# Designing a minibinder against an effector-binding domain-containing protein from Actinomycetes

Target sequence: MTDGALRLEPLPALRLAQLSGEVDETHEIPAMVDDLLGALNTRLTAAGVPLDGRVVRTYYGRPDGSKIDVAVGTLLDPGAQPVAGLELAELPGEDRAAVVAYQGPVEDVEGAWNALDVALAERGLEARGPYRQVHLEDEEGRRVVELQCPVREAGSACP

Starting minibinder: QSFFRLFLFREAVRSLQDLFESGDPEARAIYRRLYRKYRREARRNPAFRARFEAFREWAREYLQ

This is the structural model for those sequences.
Amino acid sequence: MTDGALRLEPLPALRLAQLSGEVDETHEIPAMVDDLLGALNTRLTAAGVPLDGRVVRTYYGRPDGSKIDVAVGTLLDPGAQPVAGLELAELPGEDRAAVVAYQGPVEDVEGAWNALDVALAERGLEARGPYRQVHLEDEEGRRVVELQCPVREAGSACP
Amino acid sequence: QSFFRLFLFREAVRSLQDLFESGDPEARAIYRRLYRKYRREARRNPAFRARFEAFREWAREYLQ
Repeated sequence: MTDGALRLEPLPALRLAQLSGEVDETHEIPAMVDDLLGALNTRLTAAGVPLDGRVVRTYYGRPDGSKIDVAVGTLLDPGAQPVAGLELAELPGEDRAAVVAYQGPVEDVEGAWNALDVALAERGLEARGPYRQVHLEDEEGRRVVELQCPVREAGSACP
Repeated sequence: QSFFRLFLFREAVRSLQDLFESGDPEARAIYRRLYRKYRREARRNPAFRARFEAFREWAREYLQ
């Protein structure tokens, strides 16, 4: 599997038409994502919105540890109208974030997230949420997944 | 899958550490929620048991 080099750069704010859910435990995330993606595809098709390959998956662990918020959506152009049946979400921009391009099989993306964590640790940094997994196409029409997350200085050891 | 287990664990523990160090009255309630959550994970996932035990030991100094 081939990953791109880690970049440290700001993230733009995003406007999304999305569906969201919450789970208690990380092992529940794959089923939630599958359900949300199926529903998203159905709603976009019903609304006549072409699927342009710009699907964003967002993960956020609530600070109080109660739930994990999971969302899947499609990018909206600035000024675009909300899509009926989907939530309008506005993700804030980030001043400093890690970005890694991943071009391997989507089912193997966990390894790319782990490699991102290792690369950050080598730089004295660590990832924080919200985590963005952005599905794109390159200039040749090939699928690319960008892994994006804010970073902060690594702190005192926690377990 | 399990790739976010480490990320979310670390993030939750750091948030709890901040609450303990600031004397936030909600810190103990959040600790109890995380304790139950991580105990369930440790029962389900043997690879997580060492991390759960480290979490308990780390928290001990704040709970005295």

All structures and binding effects described here are computed predictions, and none has been measured.

## Helices 2 and 3 and the target's loops

The first candidate carries R33Y, and its binding is predicted to be weaker than that of the parent, the best design so far. In binder helix 2, Arg33 forms a salt bridge with target Asp64 and a hydrogen bond to its backbone. Tyrosine instead lies against target Gly65 and Ser66 and bonds to the Ser66 backbone. These contacts apparently cannot replace a positive charge beside an acidic loop. The parent is kept.

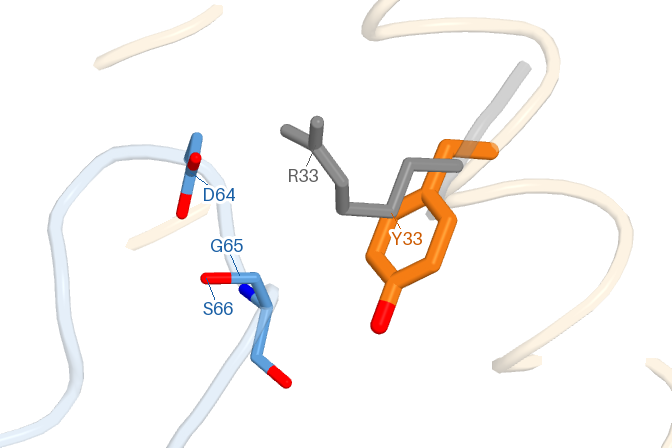
R33Y beside target Asp64, Gly65 and Ser66, with the old side chain gray, the new one orange and target residues blue, as in all the close-ups. These views use one predicted model apiece and draw its polar contacts as dashes; the text follows the consensus of the predictions, so the two can differ.

With R40N, predicted binding stays about level. Binder Arg40, further along helix 2, pairs with target Glu25, whereas the shorter, uncharged asparagine has no lasting partner. Elsewhere, binder Ser2 gains a hydrogen bond to target Thr26. Either this compensates or the salt bridge contributes little, as is common for ion pairs exposed to water. The mutation is not retained.

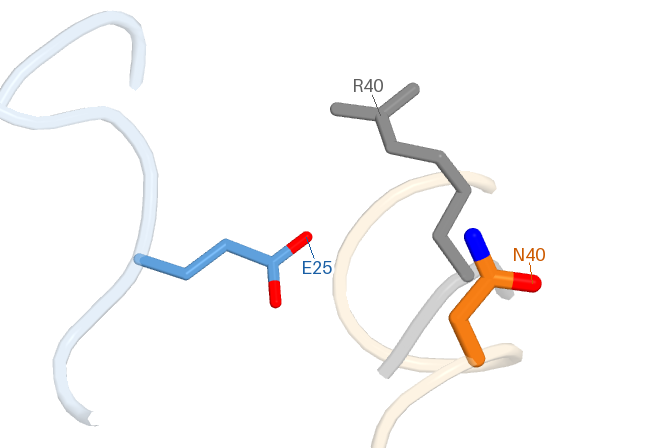
R40N with target Glu25.

For binding to the target, R51A is predicted to be detrimental. Arg51, in binder helix 3, donates a hydrogen bond to the backbone of Pro159, at the end of the target chain. Alanine cannot do so, and binder Trp58 also loses its contact with that proline. The arginine may help hold the target's tail against the helix, and it stays.

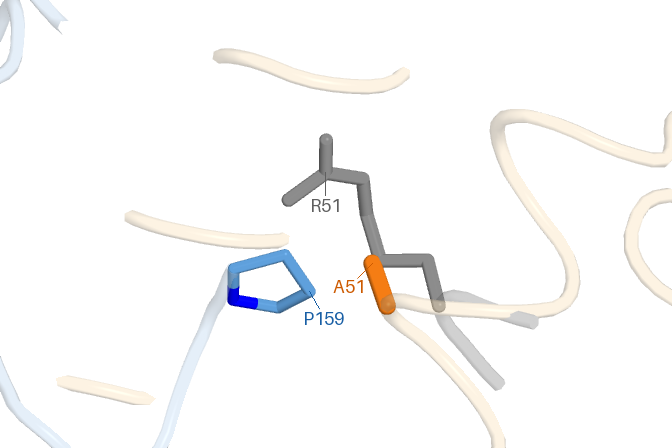
R51A with target Pro159, the old binder laid onto the new pose.

## Helix 1 and the flanking contacts

Binding after F9N/E11R is predicted to be far weaker. In the parent's helix 1, Phe9 rests against target Pro159, while Glu11 lies along target Arg128 and hydrogen-bonds to Tyr131 and the Gly129 backbone. The candidate has no reliable modelled placement, so its contacts cannot be read. Losing a nonpolar ring and reversing a charge beside an arginine are both plausible causes, and this pair does not separate them. Both mutations are dropped.

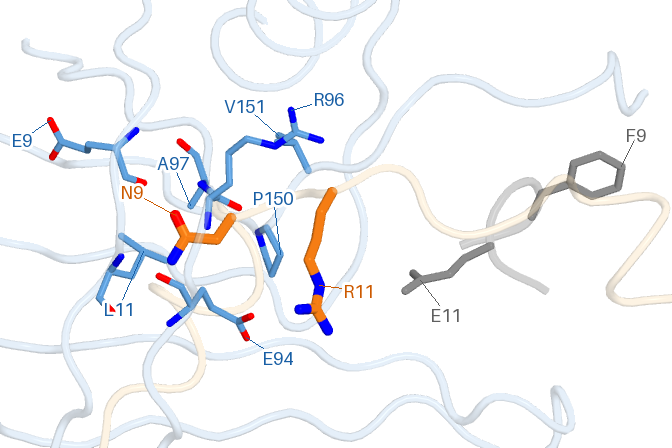
F9N/E11R, with the variant laid onto the earlier design's pose and target residues including Glu9, Glu94, Arg96 and Pro150 drawn.

R5I moves predicted binding in neither direction. Binder Arg5 only grazes target Thr26, and isoleucine does the same. Since a charged side chain and a hydrophobic one fare alike, this helix 1 position appears peripheral. The parent is unchanged.

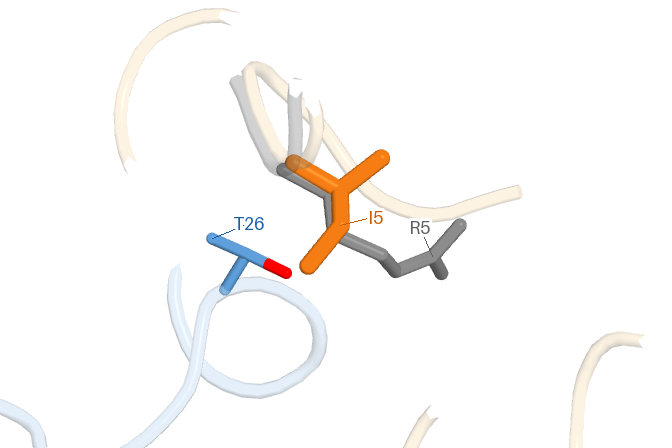
R5I near target Thr26.

The pair F3W/R44K is expected to be roughly neutral for binding. Phe3, at the start of binder helix 1, contacts target Glu110 and Trp113. Tryptophan keeps both neighbours, although the backbone hydrogen bond to Glu110 disappears. In helix 2, lysine gives up the contact that Arg44 makes with target His27. Both substitutions preserve the side chain's general character, which may explain the tolerance, but neither is adopted.

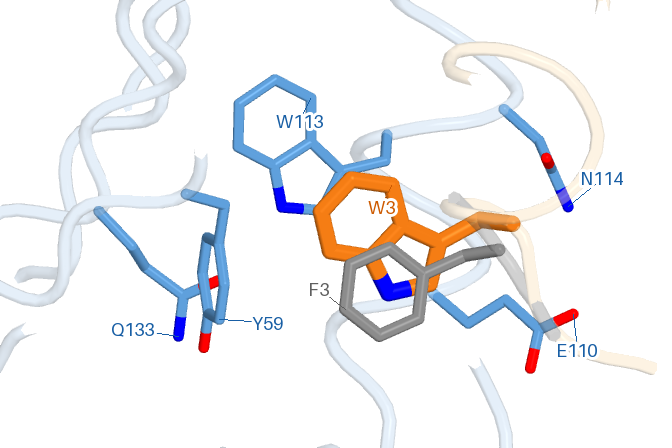
F3W among target Tyr59, Glu110, Trp113, Asn114 and Gln133.

Binding after E11L/K37Y is computed to be much weaker. Leucine cannot reproduce the hydrogen bonds from binder Glu11 to target Gly129 and Tyr131. Tyrosine replaces the helix 2 residue Lys37, which bonds to the backbones of target Asp24 and Gly65 and lies beside Glu25. The modelled arrangement is too uncertain to show what the new residues touch. Suspicion falls on position 11 again, but either mutation could be responsible, and the parent stands.

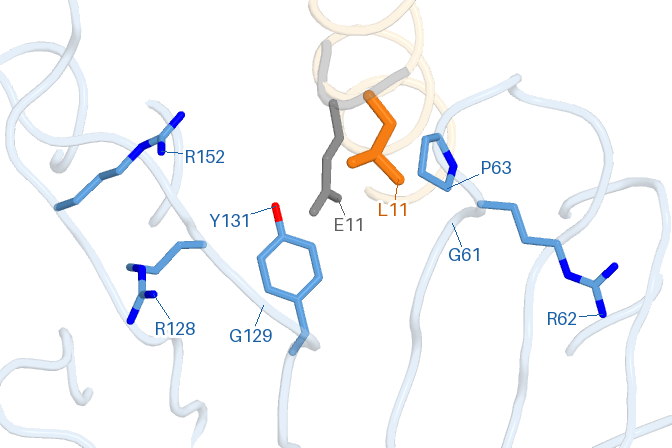
E11L with target residues including Pro63, Arg128, Gly129 and Tyr131.

## The middle of helix 1

A12N shifts predicted binding upward. Binder Ala12 has no persistent contact, but asparagine reaches the target loop and hydrogen-bonds to the backbones of Arg62 and Pro63. Binder Leu8 also comes into contact with target Gly61. Loops often expose backbone groups that a small amide can satisfy, and this probably accounts for the gain. The candidate becomes the parent.

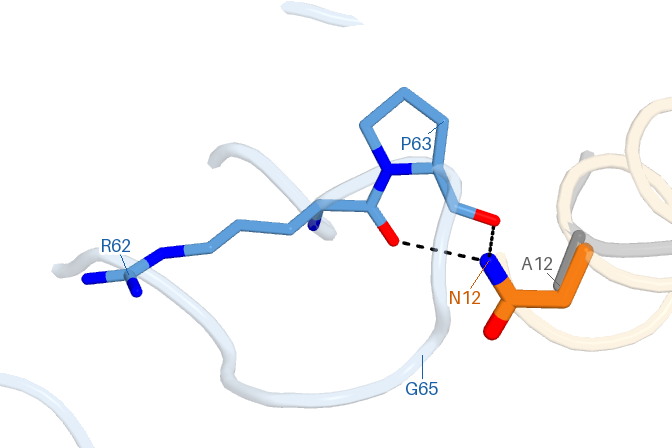
A12N beside target Arg62, Pro63 and Gly65.

For binding, E11W is predicted to be strongly detrimental. The tryptophan finds plenty to touch, lying against target Tyr60, Gly61, Ala127 and Arg128 and bonding to the Gly61 backbone. However, the hydrogen bonds that binder Glu11 makes to target Gly129 and Tyr131 are gone, and binder Phe4 loses contact with Tyr131. Added surface seems a poor substitute for those particular bonds, so glutamate stays.

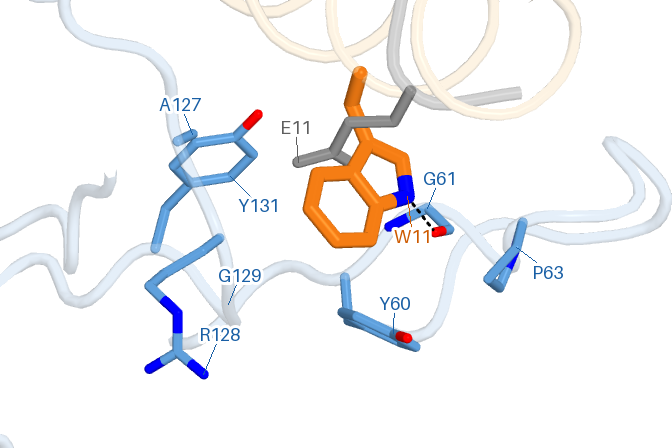
E11W with target Tyr60, Gly61, Pro63, Ala127, Arg128, Gly129 and Tyr131.

Binding after E11V is also predicted to be far weaker. Valine only brushes target Gly61, Ala127 and Tyr131, and its side chain forms no hydrogen bonds. Because small and large replacements both fare badly, crowding alone is an unlikely explanation. Every variant at binder position 11 lacks the carboxylate, suggesting that the site needs a well-placed hydrogen-bond acceptor, perhaps helped by a negative charge near target Arg128. Glu11 is retained.

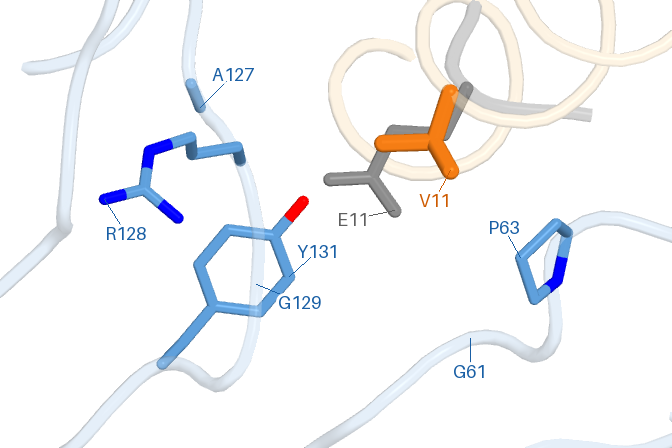
E11V with target Gly61, Pro63, Ala127, Arg128, Gly129 and Tyr131.

## Helix 1 from the aromatic patch to the target's tail

F4Y sends predicted binding downward. In the parent, Phe4 nestles among target Ile29, Tyr59 and Tyr131. Tyrosine gains a hydrogen bond to Tyr59 and a contact with Thr26, but no longer meets Tyr131. The added hydroxyl may draw the ring out of its preferred seat, at a cost the new bond does not repay. Phe4 remains.

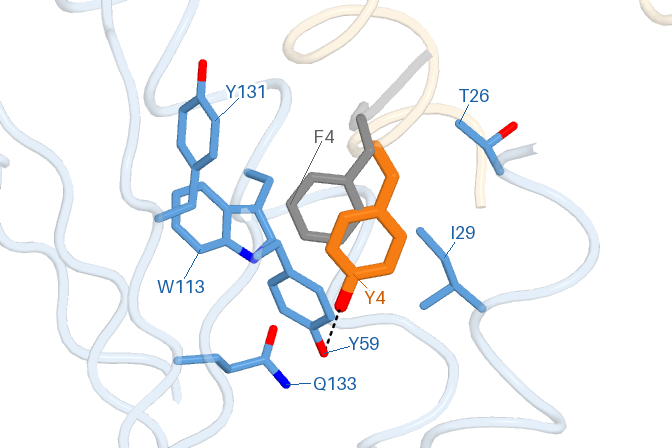
F4Y among target Thr26, Ile29, Tyr59, Trp113, Tyr131 and Gln133.

The combination N12A/S22R is expected to be detrimental to binding. Restoring alanine at binder position 12 removes the hydrogen bonds to the backbones of target Arg62 and Pro63. Position 22, further along helix 1, has no regular target contact as either serine or arginine. Since A12N was tested alone, its reversal is the likelier cause, although an effect of Arg22 cannot be excluded. The parent is kept.

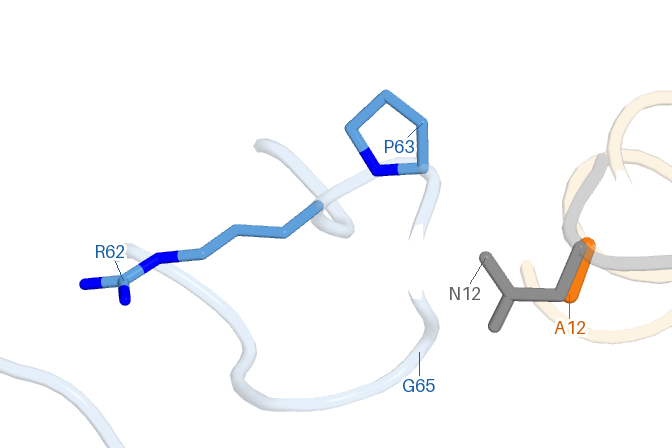
N12A beside target Arg62, Pro63 and Gly65.

Binding after F9V is predicted to be weaker. The ring of binder Phe9 lies against target Pro159, and valine loses this contact. Aromatic rings pair well with proline, and valine is also less suited to a helix, so both effects may contribute. The result suggests that losing Phe9 may have played a part in the earlier F9N/E11R outcome. The mutation is discarded.

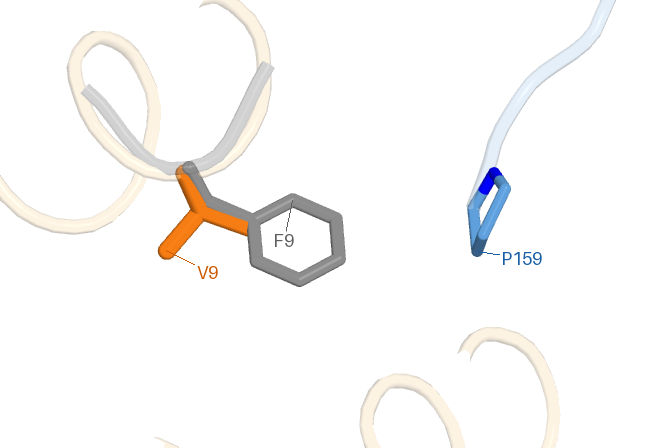
F9V with target Pro159.

With F4W/F55A, predicted binding falls. Tryptophan keeps the contacts of binder Phe4 with target Ile29, Tyr59 and Tyr131 and adds Thr26. Position 55, in helix 3, only skims target Pro159 before and after, but binder Phe9 and Val13 lose their contacts with that proline. The larger ring might displace helix 1, or removing Phe55 might loosen the binder's own core. The pair leaves this unresolved and is not carried forward.

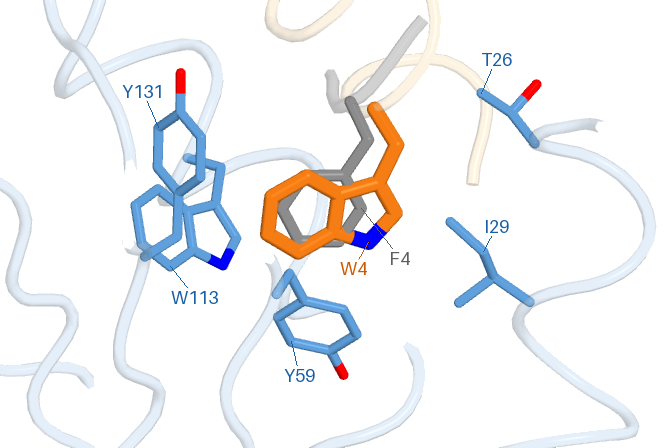
F4W among target Thr26, Ile29, Tyr59, Trp113 and Tyr131.

For binding to the target, L8F/E41L is predicted to be beneficial. Binder Leu8 contacts target Gly61 and Ile68, and phenylalanine keeps these while extending to Thr26 and Tyr131. In helix 2, Glu41 sits near the like-charged target Glu25, whereas leucine is uncharged and makes no sustained contact. Fuller packing and relief from repulsion are both reasonable explanations, but neither mutation is tested alone. Both enter the new parent.

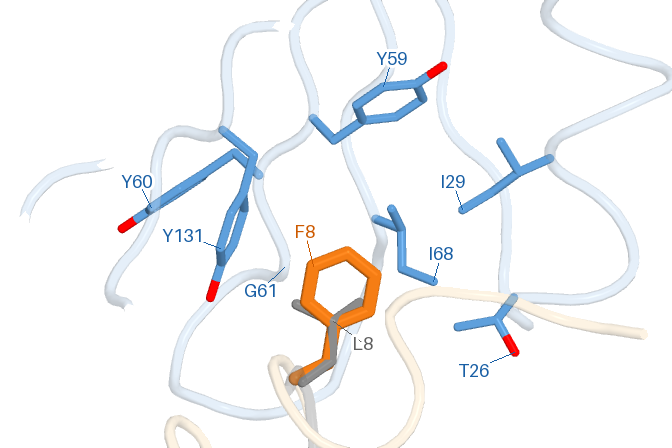
L8F with target Thr26, Ile29, Tyr59, Tyr60, Gly61, Ile68 and Tyr131.

Binding after F7N is predicted to be stronger. Binder Phe7 lies against target Trp113, Asp117 and Tyr131, and asparagine exchanges this packing for a hydrogen bond to Asp117. One helical turn away, binder Phe3 leaves target Glu110, gains contacts with Asp117 and Ala127, and bonds through its backbone to Asn114. The smaller residue appears to give the aspartate a polar partner while making room for the neighbouring ring. This candidate becomes the parent.

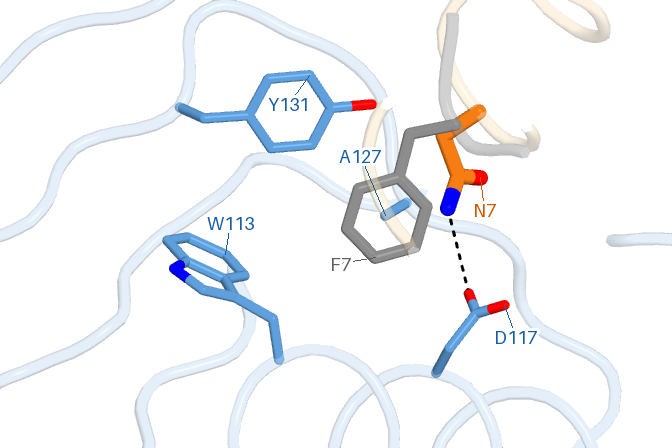
F7N with target Trp113, Asp117, Ala127 and Tyr131.

## Helix 2 and the acidic loops

R44D leaves predicted binding about where it was. In the current parent, Arg44 forms a salt bridge with target Glu25, while aspartate has no stable contact. Binder Lys37 regains a hydrogen bond to the target Gly65 backbone. Tolerance of even a charge reversal suggests that position 44 contributes little, in keeping with the result for F3W/R44K. The parent stands.

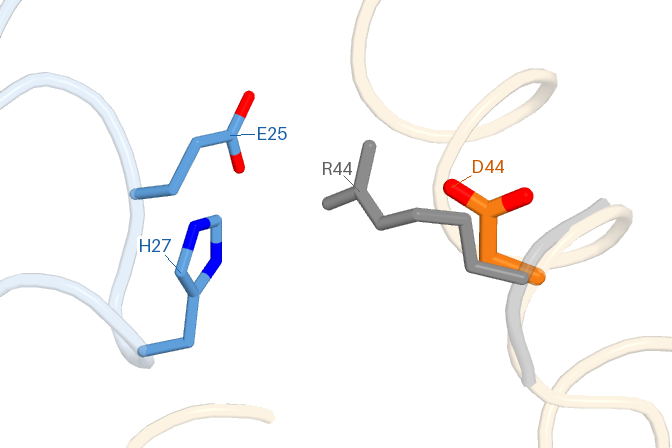
R44D with target Glu25 and His27.

The pair S2T/L34W is expected to be strongly detrimental to binding. Near the binder's N-terminus, threonine makes a firmer contact with target Glu110 than Ser2 does. In helix 2, Leu34 scarcely reaches target Asp64 and Gly65, whereas tryptophan presses against both and bonds to the Asp64 backbone. Meanwhile, binder Asn12 loses its hydrogen bonds to target Arg62 and Pro63, and binder Ile30 loses contact with Asp64. The bulky ring may push this loop out of register, although the two mutations are not separated. Neither is kept.

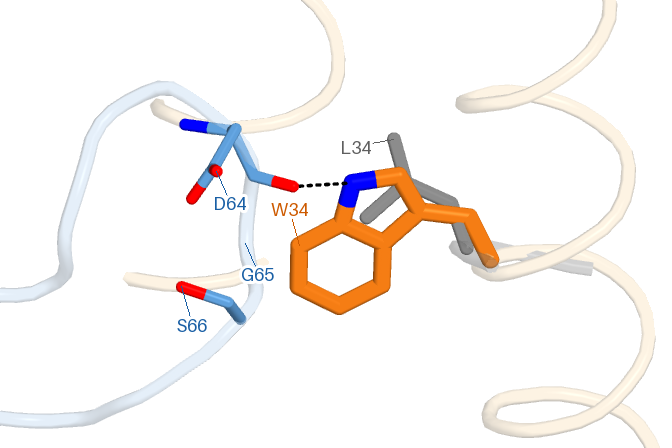
L34W beside target Asp64, Gly65 and Ser66.

## The assembled interface

The best design overall carries F7N/L8F/A12N/E41L. It is predicted to bind far better than the starting minibinder, and its interface is modelled with confidence.

Final sequence: QSFFRLNFFRENVRSLQDLFESGDPEARAIYRRLYRKYRRLARRNPAFRARFEAFREWAREYLQ

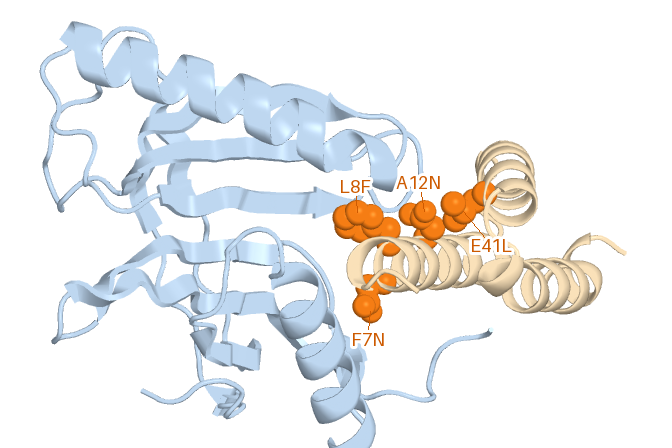
The final complex, with the target pale blue, the binder pale orange and the side chains that differ from the start shown as orange spheres.

## What this target wants from a binder

The predictions favor an interface carried mainly by binder helix 1. Its most sensitive position among those tested is 11, where glutamate hydrogen-bonds to target Tyr131 and the Gly129 backbone. Asparagine is favored on either side, at position 7 for target Asp117 and at position 12 for the backbones of target Arg62 and Pro63.

Around these polar residues, the models favor aromatic rings. Binder Phe3 and Phe4 cover the target patch formed by Tyr59, Trp113 and Tyr131, and Phe8 reaches Gly61, Ile68 and Tyr131, although its benefit is seen only together with Leu41. Binder Arg10 and Arg14 pair with target Asp117 and Glu126, but their importance is untested.

On the flanks, the predictions favor Arg33 opposite target Asp64, and possibly an uncharged residue at position 41 near target Glu25. They also favor keeping binder Phe9 and Arg51, even though their contacts with target Pro159 do not persist in the final model. Binder positions 5, 40 and 44 appear tolerant.

The changes to avoid, by these predictions, are replacing Glu11, enlarging Phe4, shrinking Phe9 and probably crowding the target's Arg62 to Ser66 loop from position 34. New contacts are worth little here when they displace well-placed hydrogen bonds or packing that the binder already has.